Client: The target is a Micrococcaceae HicB family antitoxin, from a type II toxin-antitoxin system. Where does the antibody Fv sit on it?

Target sequence: MRRYLELTVVANVQVVNEDGAWAVFMPGQPFAAEATELGEALADFVDALRDYAEDWEDHLHAAPNHRENWALVQLIDLCTDQQLAAWLTGSVA

Starting design: VH: QVQLKESGPGLVAPSQSLSITCTVSGFSRTTYFMNWVRQPPGKGLEWLGMILQRGYAQYNSALKSRLSISKDNSKSQVFLKMNSLHTDDTARYYCAREKRPRSMYWGQGTTLTVSS VL: DIQMTQSPASLSASVGETVTITCRASGNVGGYLAWYQQKQGKSPQLLVYYAVVLVDGVPSRFSGSGSGTQYSLKINSLQPEDFGSYYCQHLNNPPRTFGGGTKLEIK

Predicted complex (target, then binder):
């Protein structure tokens, strides 16, 4: 299941370095993170995704628009932090 | 707890420039967005722009040519600068910290009056 | 850029009534919408995020709904403390524009 979701969940992830700092964001979504090291930026972005997945499971799974994110939430739940960070870097827009 | 305080000049003549400072205390090491929002007397909220912790910034398209948002992390300060002021720029100016959509915290705002 | 059209601009209601405020976006904001309450002379306060999730401590008489380009805030059984101004804001791609506001006044 995880591997299928890694290949089929589409995310427009942007990773930008400017003046020695990294920003990670997903256009069309409210998620973003920034740090001086890429690994730190990715870790904070993963944390933002897990916060969304928690809200999704608690409140949003049946809400219009949000219920369409079920595949993304399943991927988040099935991944370790390292697997999710690797997925983010492989899904460049 | 995060505390935000805006400070600015209060009164400025037309055509001059504005600089407003947002001082952040209780700073977290995690990423957050600092938003700038203004509200003219008796009117609605207008989003001016936002800046990430390191300085990556986005602006209101209509005001972009006159706006600059910057920060000094060593002083935990974020700055809003606006050039070529008009009397229509009279407003209360807020900074607001956004870490996640569920955690938007606002300063009390500072009033700018642009008058001859 | 996405523009938010909020209606009504003003609304008079009595304590105990139910009111609904709406926001229409000029483009799909994907359920990433916030509602704020602002009492006179105070800073705005977040009530609802992700269109439908109440912030902790917000009374359950408030509810958010909607998707795509159309969103609503409903207040059941109005209380005296609910009067003030309400704003929507989309949290999609910048610019993160606000609706024009709704002034809710006691009848």
């Amino acid at each position: 299941m995880r591997r299928y979701l890694e290949l089929t969940v589409v995310a427009n992830v942007q990773v930008v370095n400017e003046d020695g700092a990294w920003a990670v964001f997903m256009p069309g979504q409210p998620f973003a993170a920034e740090a001086t090291e890429l690994g730190e930026a990715l870790a904070d972005f993963v944390d933002a995704l897990r916060d969304y997945a928690e809200d999704w499971e608690d409140h949003l799974h049946a809400a219009p628009n949000h219920r369409e994110n079920w595949a993304l939430v399943q991927l988040i739940d099935l991944c370790t932090d390292q697997q999710l960070a690797a997925w983010l870097t492989g899904s460049v827009a | 707890q995060v505390q935000l305080k805006e400070s600015g000049p209060g009164l400025v003549a037309p055509s001059q420039s504005l600089s407003i400072t947002c001082t952040v205390s209780g700073f977290s090491r995690t990423t957050y967005f600092m938003n700038w929002v203004r509200q003219p007397p008796g009117k609605g909220l207008e989003w001016l722009g936002m800046i990430l912790q390191r300085g990556y910034a986005q602006y209101n398209s209509a005001l972009k040519s006159r706006l600059s948002i910057s920060k000094d992390n060593s002083k935990s300060q974020v700055f809003l600068k606006m050039n070529s002021l008009h009397t229509d720029d009279t407003a209360r100016y807020y900074c607001a910290r956004e870490k996640r959509p569920r955690s938007m915290y606002w300063g009390q705002g500072t009033t700018l009056t642009v008058s001859s | 850029d996405i523009q938010m059209t909020q209606s009504p601009a003003s609304l008079s209601a009595s304590v105990g009534e139910t009111v609904t405020i709406t926001c229409r976006a000029s483009g799909n904001v994907g359920g990433y919408l916030a509602w704020y309450q602002q009492k006179q002379g105070k800073s705005p306060q977040l009530l609802v995020y992700y269109a439908v999730v109440l912030v902790d401590g917000v009374p359950s008489r408030f509810s958010g709904s909607g998707s795509g380009t159309q969103y609503s805030l409903k207040i059941n059984s109005l209380q005296p403390e609910d009067f003030g101004s309400y704003y929507c804001q989309h949290l999609n791609n910048p610019p993160r524009t606000f609706g024009g506001g709704t002034k809710l006044e006691i009848k």

Consultant: It covers strand residues around target E34, a loop around P30, an acidic helix from D44 to D55, and the region around H66. Numbering is sequential along each chain. All structures and binding effects here are computed, not measured, and may be mistaken. Each variant is compared with the best design so far, the reference.

Client: VL G30, in CDR-L1, only grazes target N65 and H66. What does G30N do?

Consultant: It ranks far worse, with no reliable pose. The loop may need glycine's small size or backbone freedom.

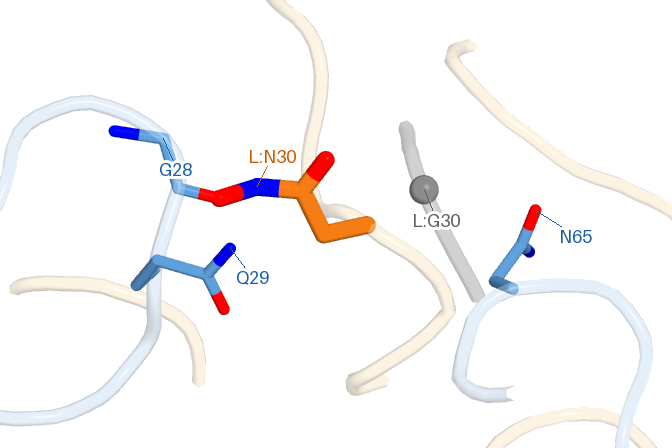
VL G30N near target G28, Q29 and N65, with old side chains gray, new ones orange and target residues blue. The close-ups each come from a single predicted structure, whose polar contacts are dashed; the text counts only contacts that most of the models share.

Client: And VH R54F, in CDR-H2? The arginine lies against target E34 and hydrogen-bonds to it through its own backbone.

Consultant: Predicted affinity rises, making this the reference. Phenylalanine keeps both contacts and adds target A21, A35 and T36, probably because a flat ring covers this surface well.

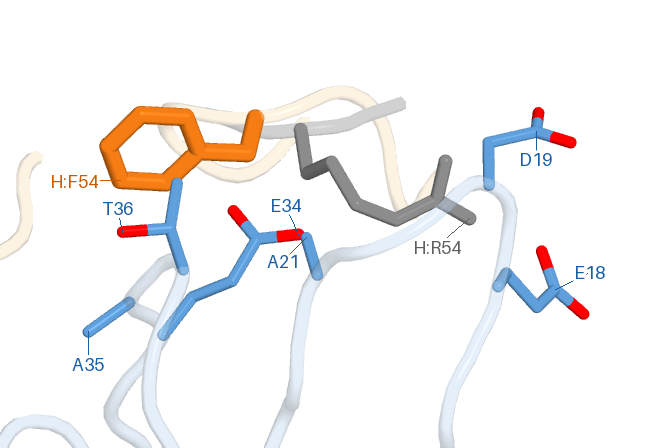
VH R54F near target A21, E34, A35 and T36.

Client: What if VH F54I puts isoleucine against those same residues?

Consultant: The variant ranks far lower and cannot be placed confidently. Hydrophobicity alone seems insufficient, and a branched chain may fit poorly where a ring lies flat.

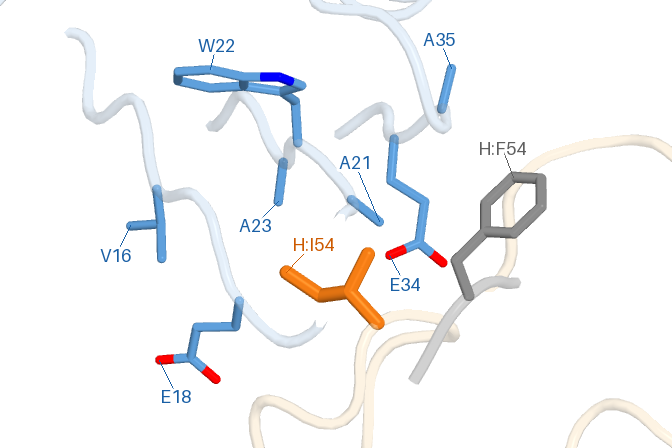
VH F54I near target A21, E34 and A35.

Client: VH P101, in CDR-H3, rests on target P30. How does P101L fare?

Consultant: It ranks higher and is carried forward. Leucine still meets P30, while VH G55 gains a backbone bond to target E34, VL Y32 reaches target Y52, and VH T31 loses contacts. Removing proline may let the loop settle differently.

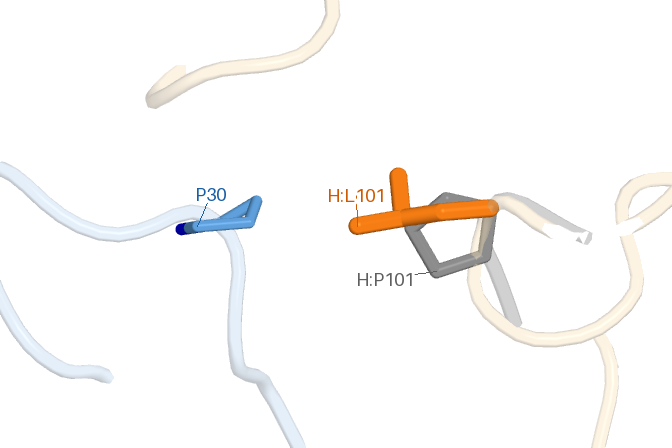
VH P101L beside target P30.

Client: What about VH K99Y with R102K, in that loop? K99 has no lasting target contact, while R102 forms salt bridges with target D51, E54 and D55.

Consultant: Together they are predicted to stabilize the complex, and both join the reference. VH Y99 makes no lasting contact either, and K102 keeps the bridges to D51 and D55. VL V52 and Y71 gain packing, though other contacts disappear. The contacts offer no clear explanation, and neither replacement can be credited alone.

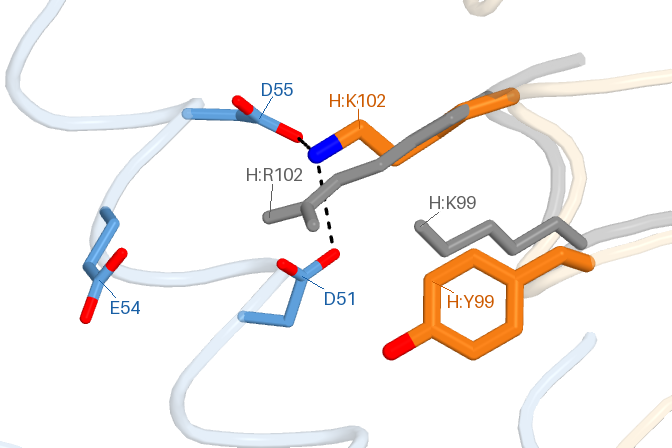
VH K99Y and R102K with target D51, E54 and D55.

Client: VL Y32 contacts target Q29, P30, Y52, H66 and N69, and VL V53, in CDR-L2, touches target H59. What comes of Y32N with V53A?

Consultant: Predicted affinity falls sharply. Alanine still reaches H59, but asparagine retains only P30. Losing the ring is a plausible cause, though the replacements are not separated.

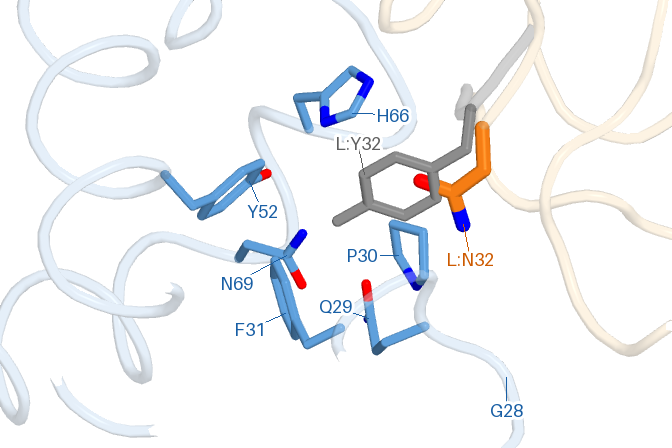
VL Y32N near target Q29, P30, Y52 and H66.

Client: In CDR-L3, VL N92 hydrogen-bonds to the backbone of target G28. What happens with N92T?

Consultant: That ranks much worse. Threonine hardly reaches G28, and VL Y32 loses target Y52 and N69. Asparagine's longer amide probably supplies the reach for that bond.

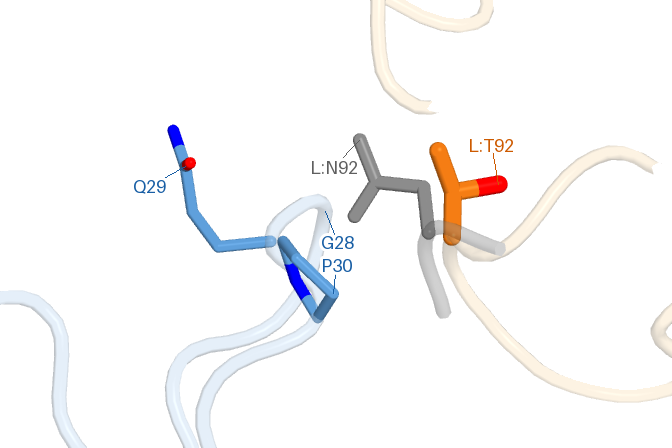
VL N92T near target G28, Q29 and P30.

Client: How about VH F33V with L101I? F33, in CDR-H1, sits against target A32, and L101 against target P30.

Consultant: The pair ranks far lower. Isoleucine keeps P30, but valine has no steady contact. Lost packing on A32 may matter, as may isoleucine's branching near the backbone.

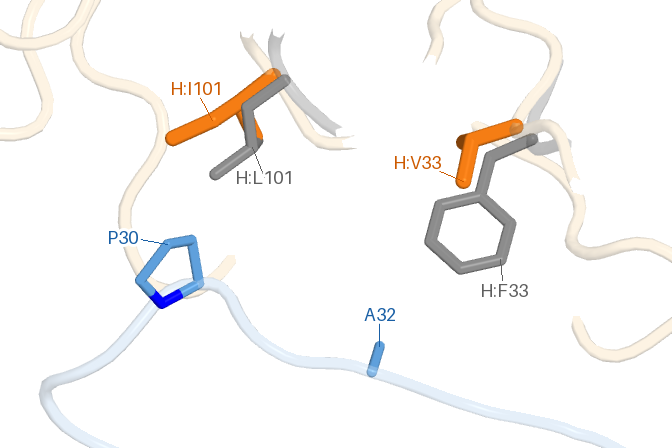
VH F33V and L101I with target P30 and A32.

Client: VH T31, also in CDR-H1, now only brushes target D44. And T31S?

Consultant: The ranking is essentially unchanged, so threonine stays. Serine hydrogen-bonds to D44, but perhaps that merely replaces a bond to water.

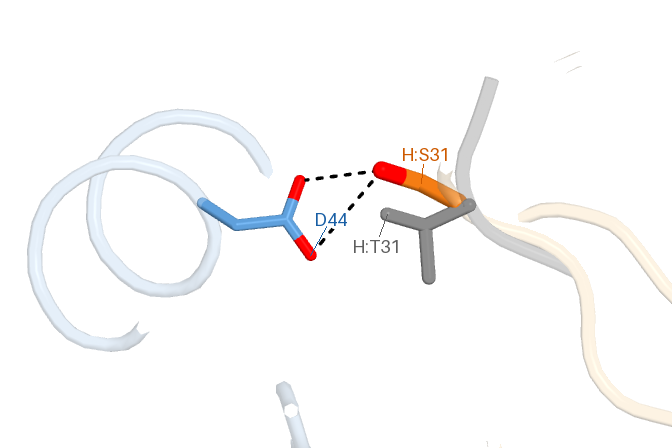
VH T31S beside target D44.

Client: VL Y50, in CDR-L2, nestles among target Y52, D55, L60 and H66. What does Y50K give?

Consultant: A large fall in predicted affinity, with no dependable pose. Lysine could in principle pair with D55, but probably cannot replace the ring's broad packing.

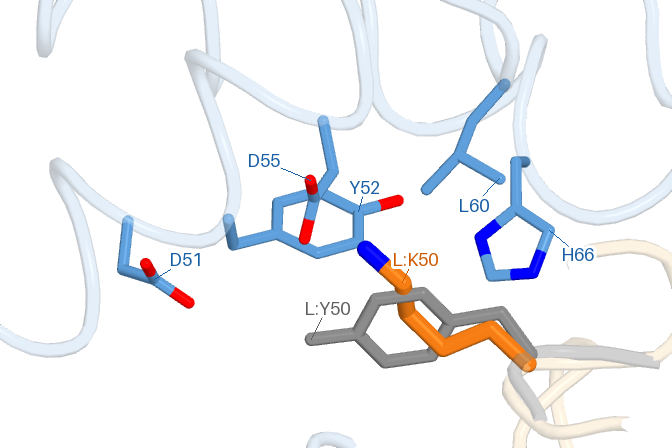
VL Y50K, laid onto the reference pose, near target Y52, D55, L60 and H66.

Client: Consider VH F54G with Y56N. F54 covers target E34, A35 and T36, while Y56 covers target V16, E18, A23 and F25.

Consultant: This variant ranks far worse, and its placement is uncertain. Removing both rings probably strips CDR-H2 of much of its packing, though their separate shares are unknown.

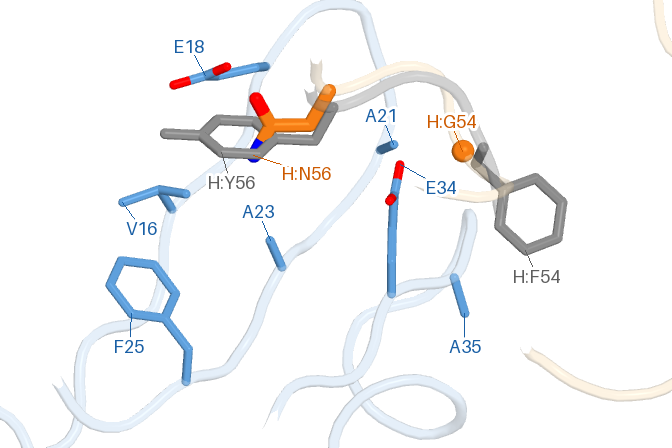
VH F54G and Y56N near target V16, A23, F25 and E34.

Client: What if VH L101K replaces the leucine resting on target P30?

Consultant: It is predicted to destabilize the complex greatly, and no trustworthy pose emerges. Burying a charge against nonpolar proline is likely costly.

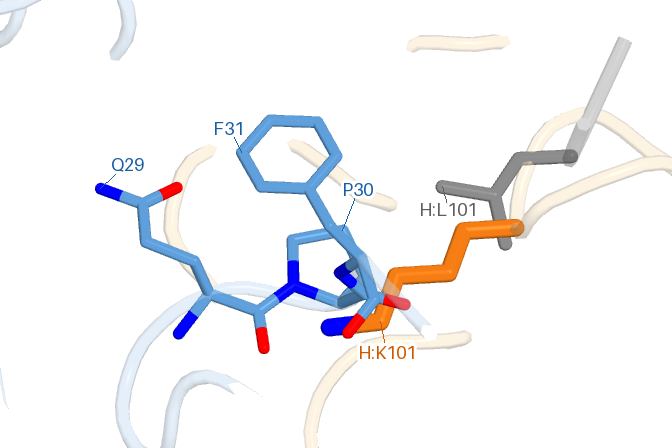
VH L101K, laid onto the reference pose, near target Q29, P30 and F31.

Client: And VH F54Y, adding a hydroxyl to the ring on target E34, A35 and T36?

Consultant: Predicted affinity holds about level, and the reference keeps phenylalanine. Tyrosine makes the same contacts, which suggests that the ring is what counts.

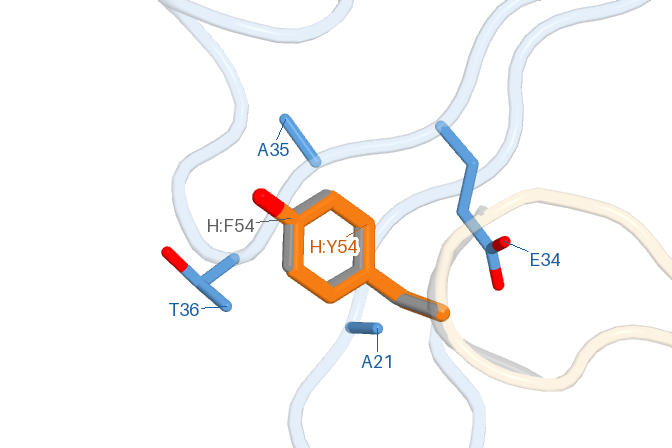
VH F54Y near target A21, E34, A35 and T36.

Client: VL Y32 hydrogen-bonds to target Q29 and N69, besides its packing. How does Y32F compare?

Consultant: It ranks about the same, so tyrosine remains. Phenylalanine loses both bonds but still lies against target P30, Y52 and H66. Packing seems to matter more here than the hydroxyl.

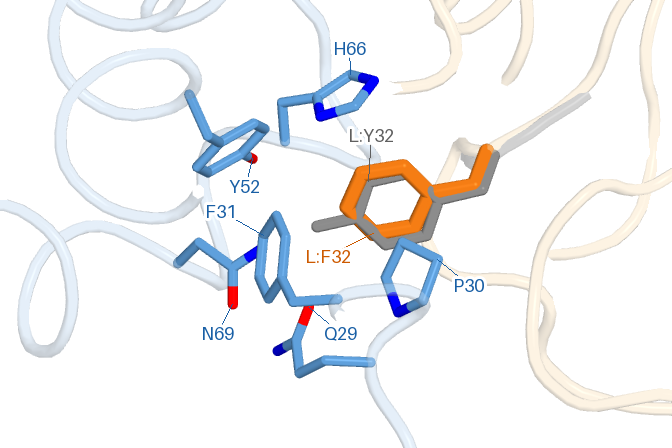
VL Y32F near target Q29, P30, Y52, H66 and N69.

Client: What of VH G55K with R100V? The G55 backbone bonds to target E34, while R100 forms salt bridges with target D44 and D47 and touches A48.

Consultant: The pair ranks lower. Lysine keeps the backbone bond, touches target A21 and adds a salt bridge to target D19, while valine meets only target D51. Losing arginine's bridges may outweigh those gains, but neither replacement is isolated.

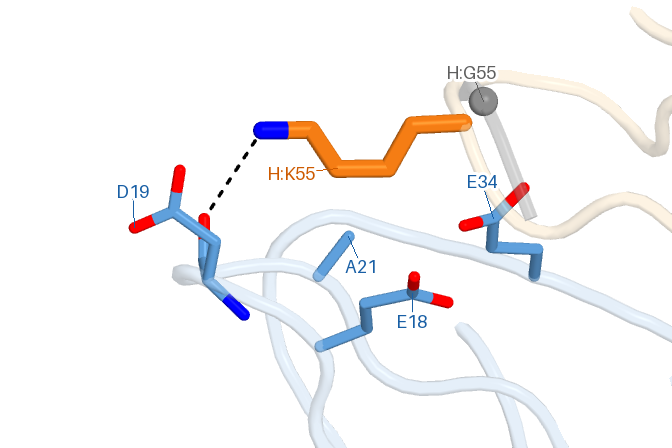
VH G55K near target E18, D19, A21 and E34.

Client: Which design ranks best overall?

Consultant: The one carrying VH R54F, K99Y, P101L and R102K, with VL unchanged. It ranks far above the start, and its interface is confidently predicted.

Final design: VH: QVQLKESGPGLVAPSQSLSITCTVSGFSRTTYFMNWVRQPPGKGLEWLGMILQFGYAQYNSALKSRLSISKDNSKSQVFLKMNSLHTDDTARYYCAREYRLKSMYWGQGTTLTVSS VL: DIQMTQSPASLSASVGETVTITCRASGNVGGYLAWYQQKQGKSPQLLVYYAVVLVDGVPSRFSGSGSGTQYSLKINSLQPEDFGSYYCQHLNNPPRTFGGGTKLEIK

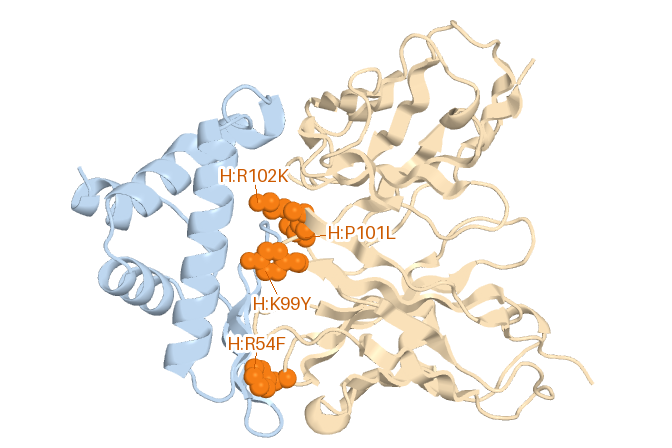
The final complex, with the target pale blue, the binder pale orange and side chains that differ from the start as orange spheres.

Client: So what does this target want from a binder?

Consultant: The predictions favor aromatic packing from both chains. VH 54 suits phenylalanine or tyrosine over target E34 to T36, with the CDR-H2 backbone bonding to E34. VL 32 accepts either ring against target P30, Y52 and H66, and VL 50 favors tyrosine. The rings of VH F33 and Y56 also look worth keeping, though that evidence comes from paired replacements.

At the target's P30 loop, the predictions favor leucine at VH 101 and asparagine at VL 92. The acidic helix is met by positive charges at VH 100 and 102, whose individual value is not isolated.

They argue against trading the rings for smaller or branched side chains, placing lysine at VL 50 or VH 101, putting threonine at VL 92, or replacing VL G30 with asparagine.